Biochemist: What does this site ask of a binder? The target, a DUF1858 domain-containing protein, shows an awkward mix: greasy helix side chains, glutamates close by, and a loop of prolines and cysteines. A binder has to cover the grease without stranding charges. The sequences are these.

Target: MPKITKDTTLAEILKYSEAEKILAKYNLPCLGCPFAKFEMENLKIGEVCKMYNIDLKNLLKELNKIYSK
Starting nanobody: QVQLVESGGGSVQAGGSLRLSCAASGTTSGIVHLGWFRQAPGKEREGVAALRLDLGRTYYADSVKGRFTVSLDNAKNTVYLQMNSLKPEDTALYYCAAYQLLRDPGGRLEDQVYWGQGTQVTVSA

Computed backbone of the complex, before any changes:
Amino acid sequence: MPKITKDTTLAEILKYSEAEKILAKYNLPCLGCPFAKFEMENLKIGEVCKMYNIDLKNLLKELNKIYSK
Amino acid sequence: QVQLVESGGGSVQAGGSLRLSCAASGTTSGIVHLGWFRQAPGKEREGVAALRLDLGRTYYADSVKGRFTVSLDNAKNTVYLQMNSLKPEDTALYYCAAYQLLRDPGGRLEDQVYWGQGTQVTVSA
């Protein structure tokens, strides 16, 4: 399985339902808002974390645990 | 605390053009997204075009790229949807929507979604 990096898109990450729970734990806004689809298709996780001051390093660690299974 | 009022809908023949307007009023600081959605009878509501204001980005559904243009007049707090080369498939109720994201004094993000009442666009063959 491909490793998640700062350049991985939200759309790729959200193919896995467990990833949505992890993103919600880190307080990503607009996961369920009407604009979410536009965001998912156009933003990389590194950009999202920068915009919302989210701990990218720990988020990537948790997400990559899902993909290692 | 945000009101959205759409206007500019109507009937037009295929190939024609319309310009929709959405005037925003109230407490508009912190709006991150502003854009247009549509719903045809018997179908799910879909995104049409949107602005990501803090990034200066625009988004379009594939079905409208090259035909529709979303824009903002900051002085009037009004977002527009210029619709060219209209097709019967564009027939729908068009809604303006806004996503507001505010940071409270404790640093927490607080969000709200606002919808307009909709304006009808009908494109005849």

Structural biologist: Numbering simply runs along each chain as shown. Structures and outcomes here are all computed, so every statement about binding is a prediction, not a measurement. In the starting model, the binder's Ala50 and Tyr59 lie against the target's Phe38, and Tyr99 reaches the loop around Cys30. Arg52 and Arg57 pair with the target's Glu39 and Glu47.

Biochemist: Trial 1 is G35V + A50Y + Y99I. Binder Gly35 only grazes the target's Phe35, Ala50 rests on Phe35 and Phe38, and Tyr99 contacts Cys30, Cys33 and Phe35 while its side chain hydrogen-bonds to the backbone of Cys30. Does this set weaken binding?

Structural biologist: Yes, by a large margin in the predictions, so the start remains the current lead. The model can't place any of the three new side chains with confidence. Isoleucine certainly gives up tyrosine's hydroxyl, but with three edits together, the blame can't be assigned.

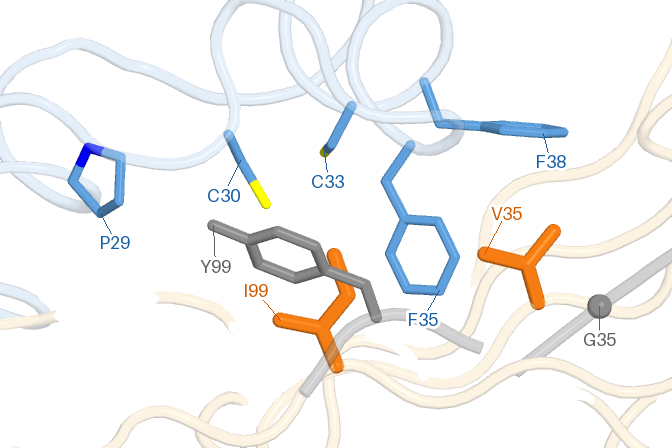
G35V + Y99I on the binder, with the old side chains gray, the new ones orange, and target residues Pro29, Cys30, Cys33, Phe35 and Phe38 in blue. In every panel, a dashed line is a polar contact in that particular model; only those that persist from model to model count as bonds in the text.

Biochemist: Trial 2 is R52G + R57S + R103K. Arg52 forms a salt bridge with the target's Glu39, lies on Met51 and hydrogen-bonds to Tyr52. Arg57 forms a salt bridge with Glu47, and Arg103 just brushes Tyr52. Tell me whether this set affects how the binder binds the target.

Structural biologist: It doesn't appear to; predicted binding is about equal, and the current lead stays. Gly52 and Ser57 touch the target only lightly, near Phe38 and Leu43, and Lys103 grazes Asn53. Both salt bridges are gone at no net predicted cost. One inference is that their attraction was offset by the price of stripping water from charged groups.

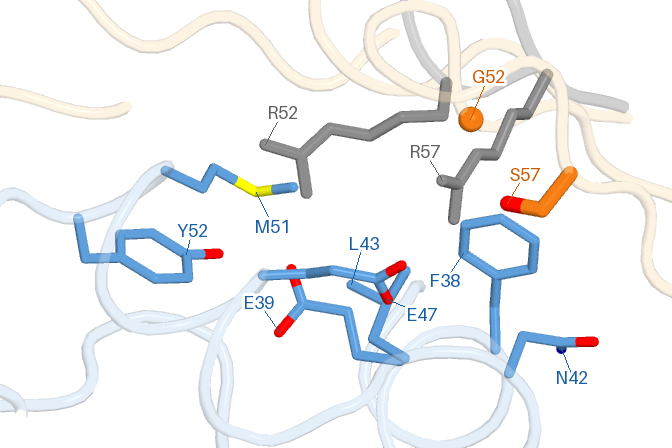
R52G + R57S on the binder, near target residues Phe38, Glu39, Asn42, Leu43, Glu47, Met51 and Tyr52.

Biochemist: Trial 3 is R57N + Y99I + L101F. Arg57 holds its salt bridge to Glu47, Tyr99 has its contacts around Cys30, and Leu101 sits against the target's Pro29 and Tyr52. Is this variant predicted to bind the target more strongly?

Structural biologist: No, it is predicted to bind more weakly, and the current lead stays. None of the new side chains has a trustworthy position. Tyr99 again loses its hydroxyl and its ring, a plausible contributor, but this trial can't separate the three edits.

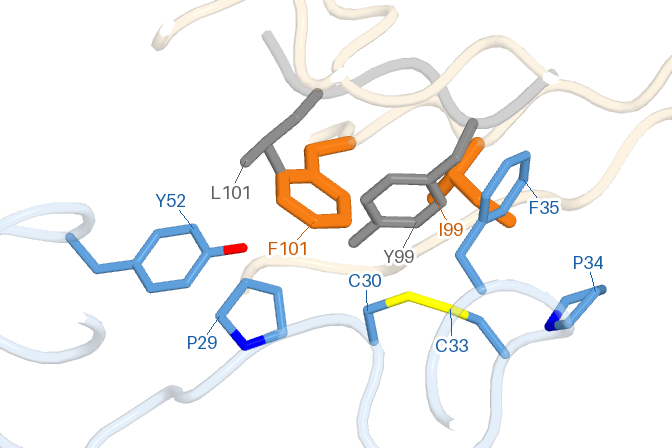
Y99I + L101F on the binder, near target residues Pro29, Cys30, Cys33, Pro34, Phe35 and Tyr52.

Biochemist: Trial 4 is G35R + D111S + V113A. Gly35 grazes Phe35, Asp111 grazes Cys30, and Val113 rests on Pro34. Does the set leave the binder binding the target better or worse than the current lead?

Structural biologist: Worse, and by a large predicted margin; the lead is unchanged. The modelled positions of all three replacements are unreliable. Arginine is far bulkier than glycine and carries a charge, so crowding at 35 is a reasonable suspicion, though not one this trial isolates.

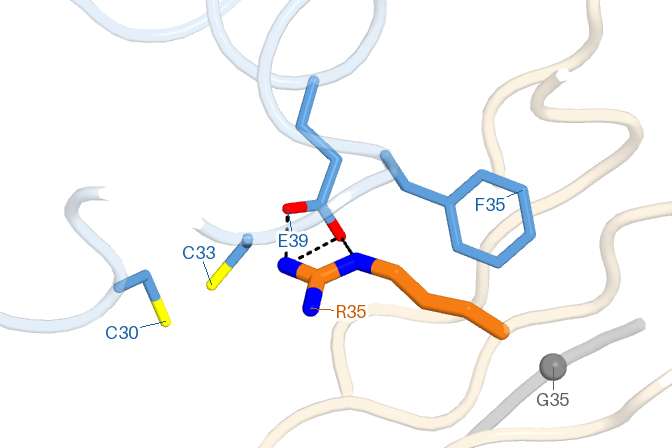
G35R on the binder, near target residues Cys30, Cys33, Phe35 and Glu39.

Biochemist: Trial 5 is a single edit, L34M. Leu34 makes only slight contact with the target's Phe35. Following it, how does the binder compare with the current lead?

Structural biologist: It is predicted to bind comparably, so the lead stays. Met34 makes the same slight contact with Phe35. One flexible hydrophobic side chain has replaced another, which probably explains the small effect.

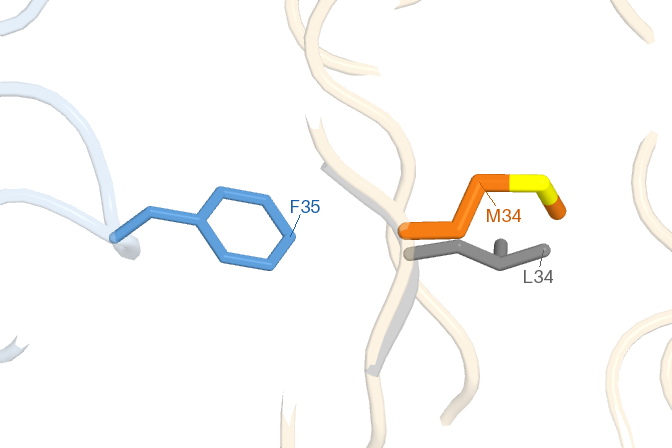
L34M on the binder, near target residue Phe35.

Biochemist: Trial 6 is A98W, a big aromatic in place of a methyl group that only skims Phe35. Relative to the current lead, is it a tighter or a looser binder?

Structural biologist: Neither; predicted affinity matches, and the lead stays. Trp98 finds no lasting contact with the target. The likely reading is that the added surface points to nothing useful.

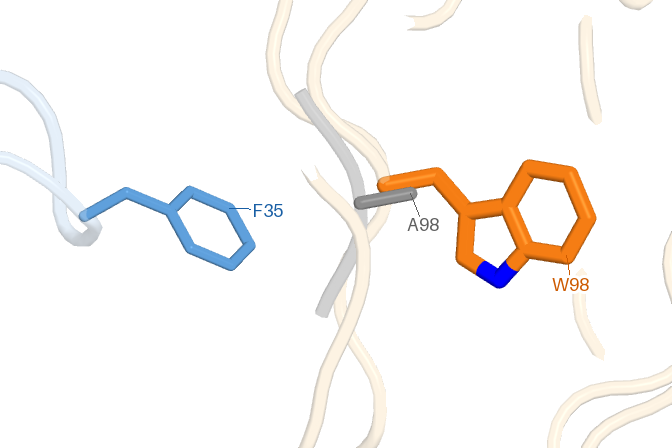
A98W on the binder, near target residue Phe35.

Biochemist: Trial 7 is R52N, alone. Arg52 has the salt bridge to Glu39, the contact with Met51 and the hydrogen bond to Tyr52. Does R52N weaken binding?

Structural biologist: No, it is predicted to strengthen it. R52N is carried forward, and the design containing it becomes the current lead. Asn52 merely touches the target's Leu43 and Met51, and Tyr99's hydrogen bond to the Cys30 backbone disappears; in the new lead, Tyr99 bonds to the backbone of Pro29 instead. The contact list alone wouldn't predict a gain. A neutral side chain may simply pay less to lose its water than arginine did.

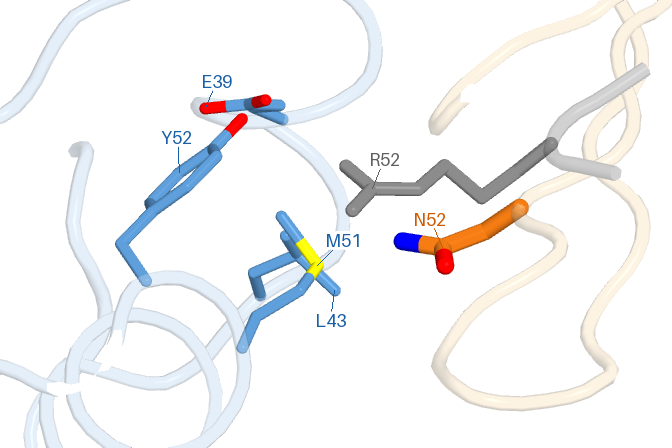
R52N on the binder, near target residues Glu39, Leu43, Met51 and Tyr52.

Biochemist: Trial 8 is Y99H, on that new lead. Tyr99 contacts Cys30, Cys33 and Phe35 as well as hydrogen-bonding to the Pro29 backbone. Tell me whether the edit affects how the binder binds the target.

Structural biologist: It seems to: predicted binding weakens, and the current lead stays. His99 still meets Cys30 and Phe35, but Cys33 and the Pro29 hydrogen bond are lost. New hydrogen bonds from the binder's Asn52 and Tyr59 to Glu39 don't make up for it. Histidine's ring is smaller and more polar, which probably suits this greasy patch less well.

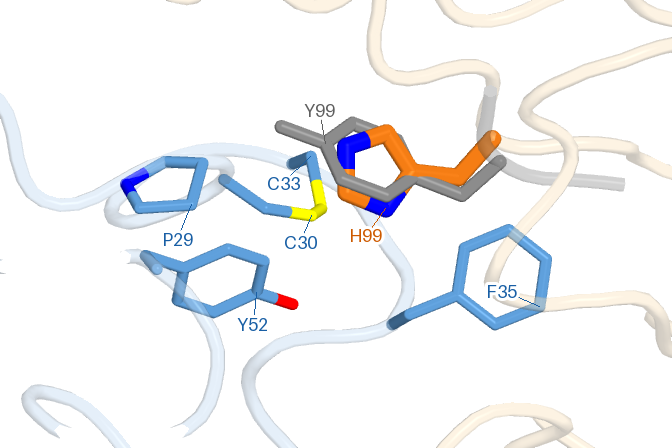
Y99H on the binder, near target residues Pro29, Cys30, Cys33, Phe35 and Tyr52.

Biochemist: Trial 9 is G35N, which tests position 35 by itself. Gly35 only grazes Phe35. Is the variant predicted to bind more strongly?

Structural biologist: No, it is predicted to bind far more weakly, and the lead holds. Asn35 has no dependable modelled position. The probable problem is room: glycine has no side chain, and asparagine brings one that is also polar.

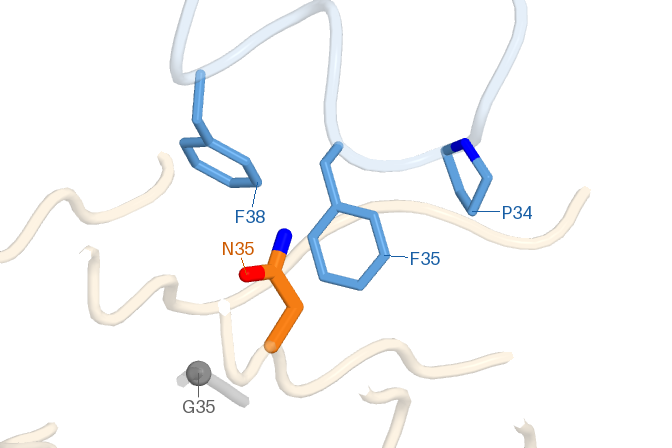
G35N on the binder, near target residues Pro34, Phe35 and Phe38.

Biochemist: Trial 10 is A98F + Y99W + V113M. Ala98 skims Phe35, Tyr99 has its loop contacts and its hydrogen bond to Pro29, and Val113 lies on Pro34. Does the set bind better or worse than the current lead?

Structural biologist: Worse, by prediction, so the lead stays. Yet Trp99 spreads over Pro29, Cys30, Cys33, Phe35 and Tyr52, and Met113 reaches Phe35 as well as Pro34. Phe98 still only skims Phe35. The tyrosine's hydrogen bond is gone, which may matter, but the three edits can't be separated.

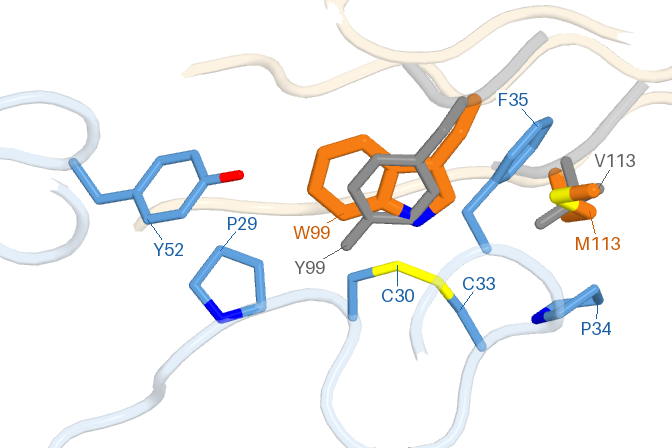
Y99W + V113M on the binder, near target residues Pro29, Cys30, Cys33, Pro34, Phe35 and Tyr52.

Biochemist: Trial 11 is L55S. In the current lead, Leu55 nestles against the target's Leu43 and Met51. Following this edit, how does the binder compare?

Structural biologist: It is predicted to bind much worse, and the lead is kept. Ser55 has no stable contact with the target. Hydrogen bonds appear elsewhere, from His33 to Tyr52 and from Tyr99 to the Cys30 backbone, without rescuing it. Serine is small and polar, so it likely can't replace leucine's hydrophobic cover.

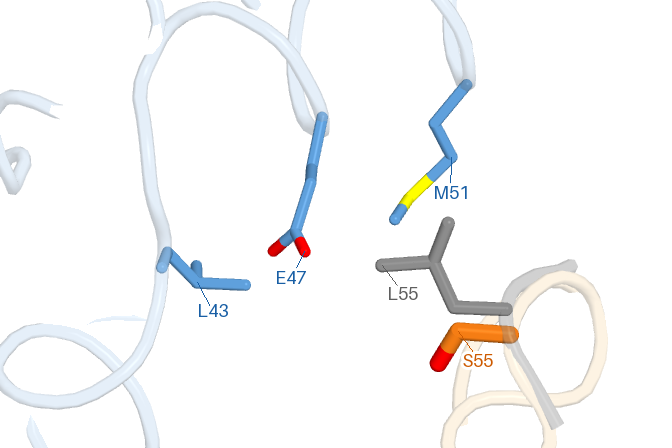
L55S on the binder, near target residues Leu43, Glu47 and Met51.

Biochemist: Trial 12 is V113F. Val113 sits on Pro34. Is the variant a tighter or a looser binder than the current lead?

Structural biologist: Looser, by prediction; the lead stays. Phe113 keeps Pro34 and adds Phe35, so the contacts don't explain the loss.

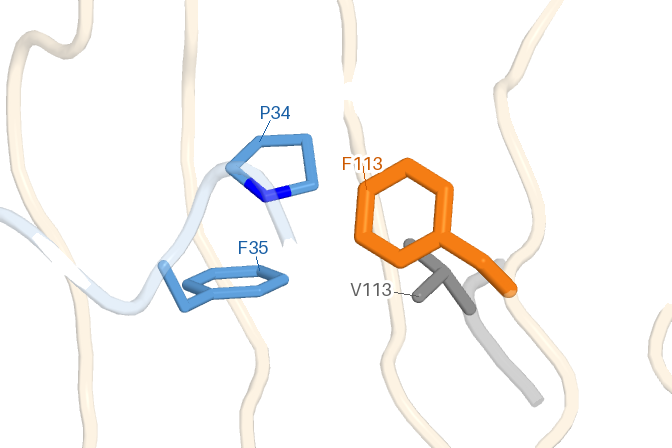
V113F on the binder, near target residues Pro34 and Phe35.

Biochemist: Trial 13 is D54G. Asp54 leans on the target's Met51. Does losing that side chain weaken binding?

Structural biologist: No, predicted binding looks unaffected, and the lead stays. Gly54 only grazes Met51. Aspartate was probably adding little, as a charged group gains little from a greasy neighbor.

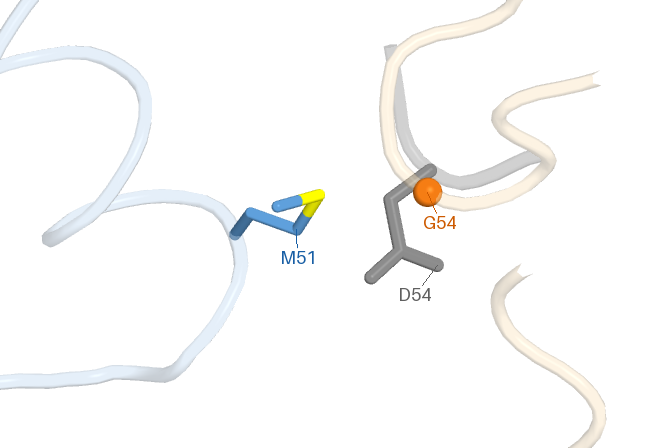
D54G on the binder, near target residue Met51.

Biochemist: Trial 14 is Y59V + L101V + L109R. Tyr59 covers Phe38 and Asn42, Leu101 covers Pro29 and Tyr52, and Leu109 has no steady contact. Tell me whether the set affects how the binder binds the target.

Structural biologist: It seems to: predicted binding weakens, and the lead stays. Val59 keeps Phe38 but not Asn42, and Val101 only grazes Tyr52. Arg109 meets Asn27 and Pro29 and hydrogen-bonds to the Asn27 backbone. That extra polar contact evidently isn't enough, but which edit does the harm is unresolved.

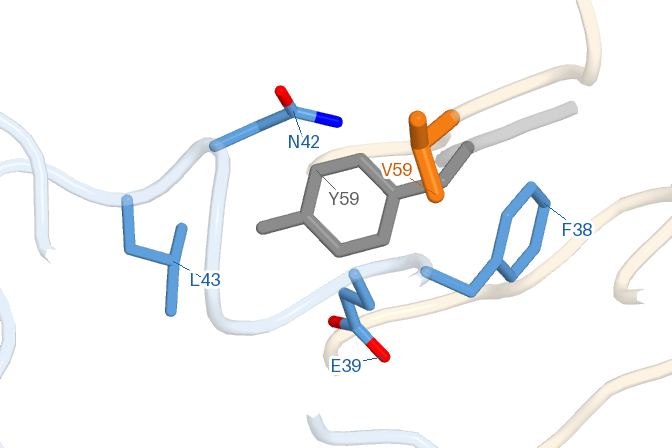
Y59V on the binder, near target residues Phe38, Glu39, Asn42 and Leu43.

Biochemist: Trial 15 is D54V + L55F + L101V. Asp54 leans on Met51, Leu55 on Leu43 and Met51, and Leu101 on Pro29 and Tyr52. Is this variant predicted to bind more strongly?

Structural biologist: Yes, it is predicted to bind more strongly. All three edits join R52N in the new current lead. Val54 stays on Met51, Phe55 covers Leu43, Met51 and now Glu47, and Val101 keeps Tyr52. Arg103 gains hydrogen bonds to the backbone of Tyr52 and Asn53, and Leu109 settles on Pro29. More hydrophobic surface near Met51 is a likely help, though the trial credits no single edit.

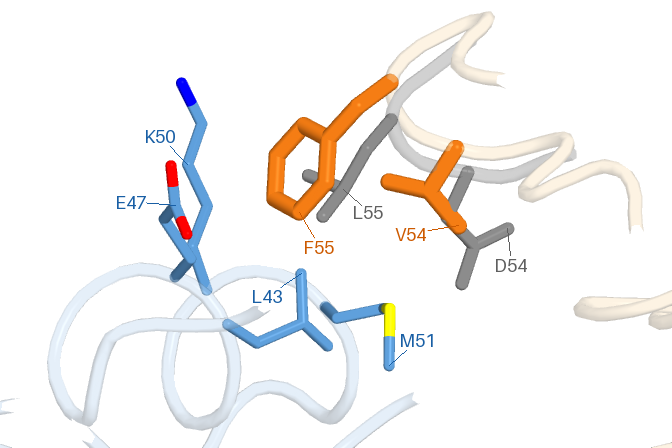
D54V + L55F on the binder, near target residues Leu43, Glu47, Lys50 and Met51.

Biochemist: Trial 16 is V54D, restoring the starting residue at 54 while keeping the other edits. Val54 rests on Met51. Does it leave the binder better or worse than the current lead?

Structural biologist: Worse, by a large predicted margin; the lead keeps Val54. Asp54 contacts Met51 and Tyr52 and even hydrogen-bonds to Tyr52. But Tyr99 loses its bond to the Pro29 backbone, and both Tyr99 and Val101 lose their contact with Tyr52. The likely reason is that a charge sits poorly in this hydrophobic patch. In this setting, then, valine itself matters.

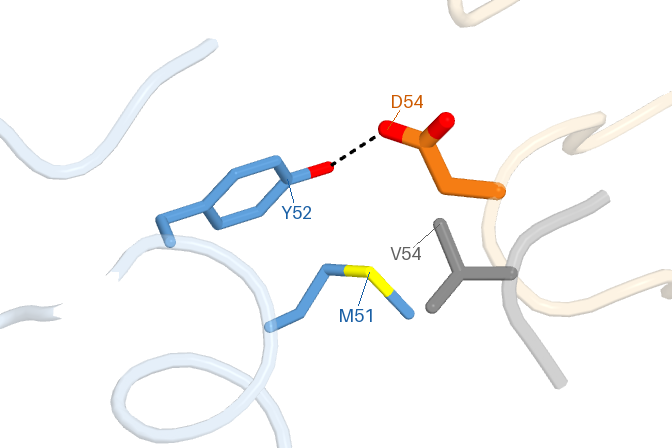
V54D on the binder, near target residues Met51 and Tyr52.

Biochemist: Trial 17 is L34I + Y59R + V101I. Leu34 grazes Phe35, Tyr59 covers Phe38 and Asn42, and Val101 meets Tyr52. How does it compare with the current lead?

Structural biologist: It is predicted to bind far worse, so the lead stays. Ile34 grazes Phe35 as before, Arg59 still meets Phe38 and Asn42, and Ile101 adds Pro29. Tyr99 shifts its hydrogen bond from the backbone of Pro29 to that of Cys30. A charge against Phe38 is one suspect, but the contacts don't settle it.

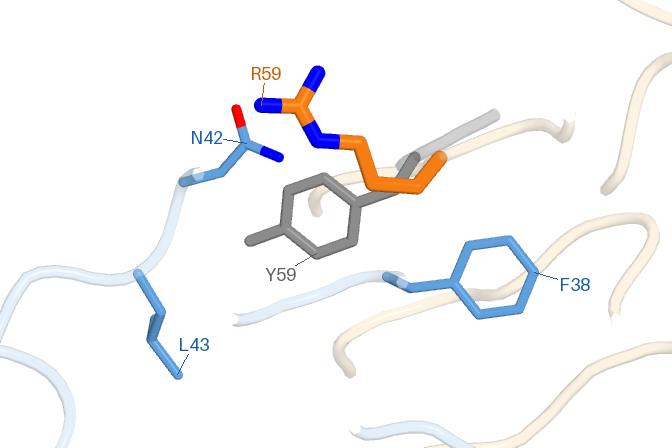
Y59R on the binder, near target residues Phe38, Asn42 and Leu43.

Biochemist: Trial 18 is G35L, a greasy side chain where Gly35 only grazes Phe35. Is it a tighter or a looser binder than the current lead?

Structural biologist: Looser, and by a large predicted margin; the lead stays. Leu35 does reach Phe35 and Phe38, but His33 and Ala50 lose their contact with Phe35, and Tyr99 loses its hydrogen bond to Pro29. Leucine's bulk probably pushes better-placed neighbors aside.

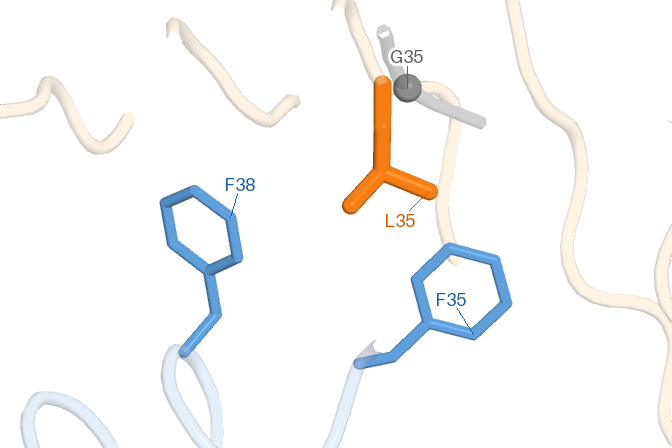
G35L on the binder, near target residues Phe35 and Phe38.

Biochemist: Trial 19 is Y99L. Tyr99 now touches Pro29, Cys30, Cys33, Phe35 and Tyr52 and hydrogen-bonds to the Pro29 backbone. Does Y99L weaken binding?

Structural biologist: Yes, it is predicted to, and the lead is unchanged. Leu99 keeps Cys30, Cys33 and Phe35 but loses Pro29, Tyr52 and the hydrogen bond. Leucine is greasy enough, but it has neither ring nor hydroxyl, the likely shortfall.

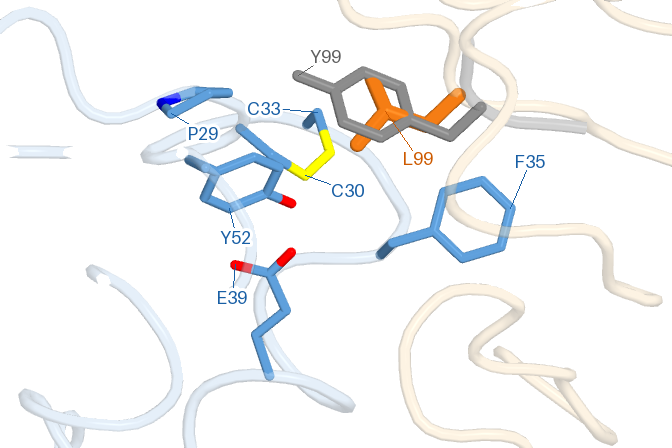
Y99L on the binder, near target residues Pro29, Cys30, Cys33, Phe35, Glu39 and Tyr52.

Biochemist: So which design finishes as the overall best?

Structural biologist: The one from trial 15, carrying R52N + D54V + L55F + L101V. It is predicted to bind far better than the start, with moderate confidence in its modelled interface.

Final nanobody: QVQLVESGGGSVQAGGSLRLSCAASGTTSGIVHLGWFRQAPGKEREGVAALNLVFGRTYYADSVKGRFTVSLDNAKNTVYLQMNSLKPEDTALYYCAAYQVLRDPGGRLEDQVYWGQGTQVTVSA

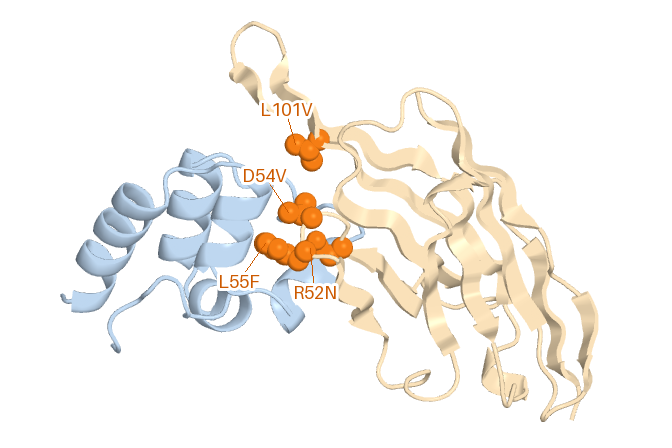
The whole final complex, with the target pale blue, the binder pale orange, and the side chains that differ from the start as orange spheres.

Biochemist: What does this target want from a binder, then?

Structural biologist: The predictions favor a hydrophobic cover over Leu43 and Met51. Position 55 needs a greasy side chain: serine fails badly, while phenylalanine belongs to the best set. At 54, valine clearly beats aspartate once Phe55 and the other edits are present, although glycine matched aspartate earlier.

They also favor tyrosine at 99, facing the Pro29 to Phe35 stretch. Histidine and leucine each lose on their own, and isoleucine and tryptophan appear only in losing sets. Position 35 should stay glycine: asparagine and leucine each cost a great deal alone, and valine and arginine sit in sets that fail as badly.

Biochemist: And the charges?

Structural biologist: A salt bridge to Glu39 isn't needed, since asparagine at 52 is predicted to do better than arginine. Arg57 still pairs with Glu47 in the final model, but its worth is never isolated. Keeping Val113 on Pro34 looks wise, as phenylalanine there loses alone. Tyr59 over Phe38 and Asn42 is a more tentative keep, because its replacements were tested only in groups. Position 101 remains open: valine appears in both a losing set and the best one.

What to avoid is bulk at 35, polarity at 55, and a charge at 54 beside Met51. Nor should added contacts be taken as proof of progress, since several variants gained them and were still predicted to bind worse.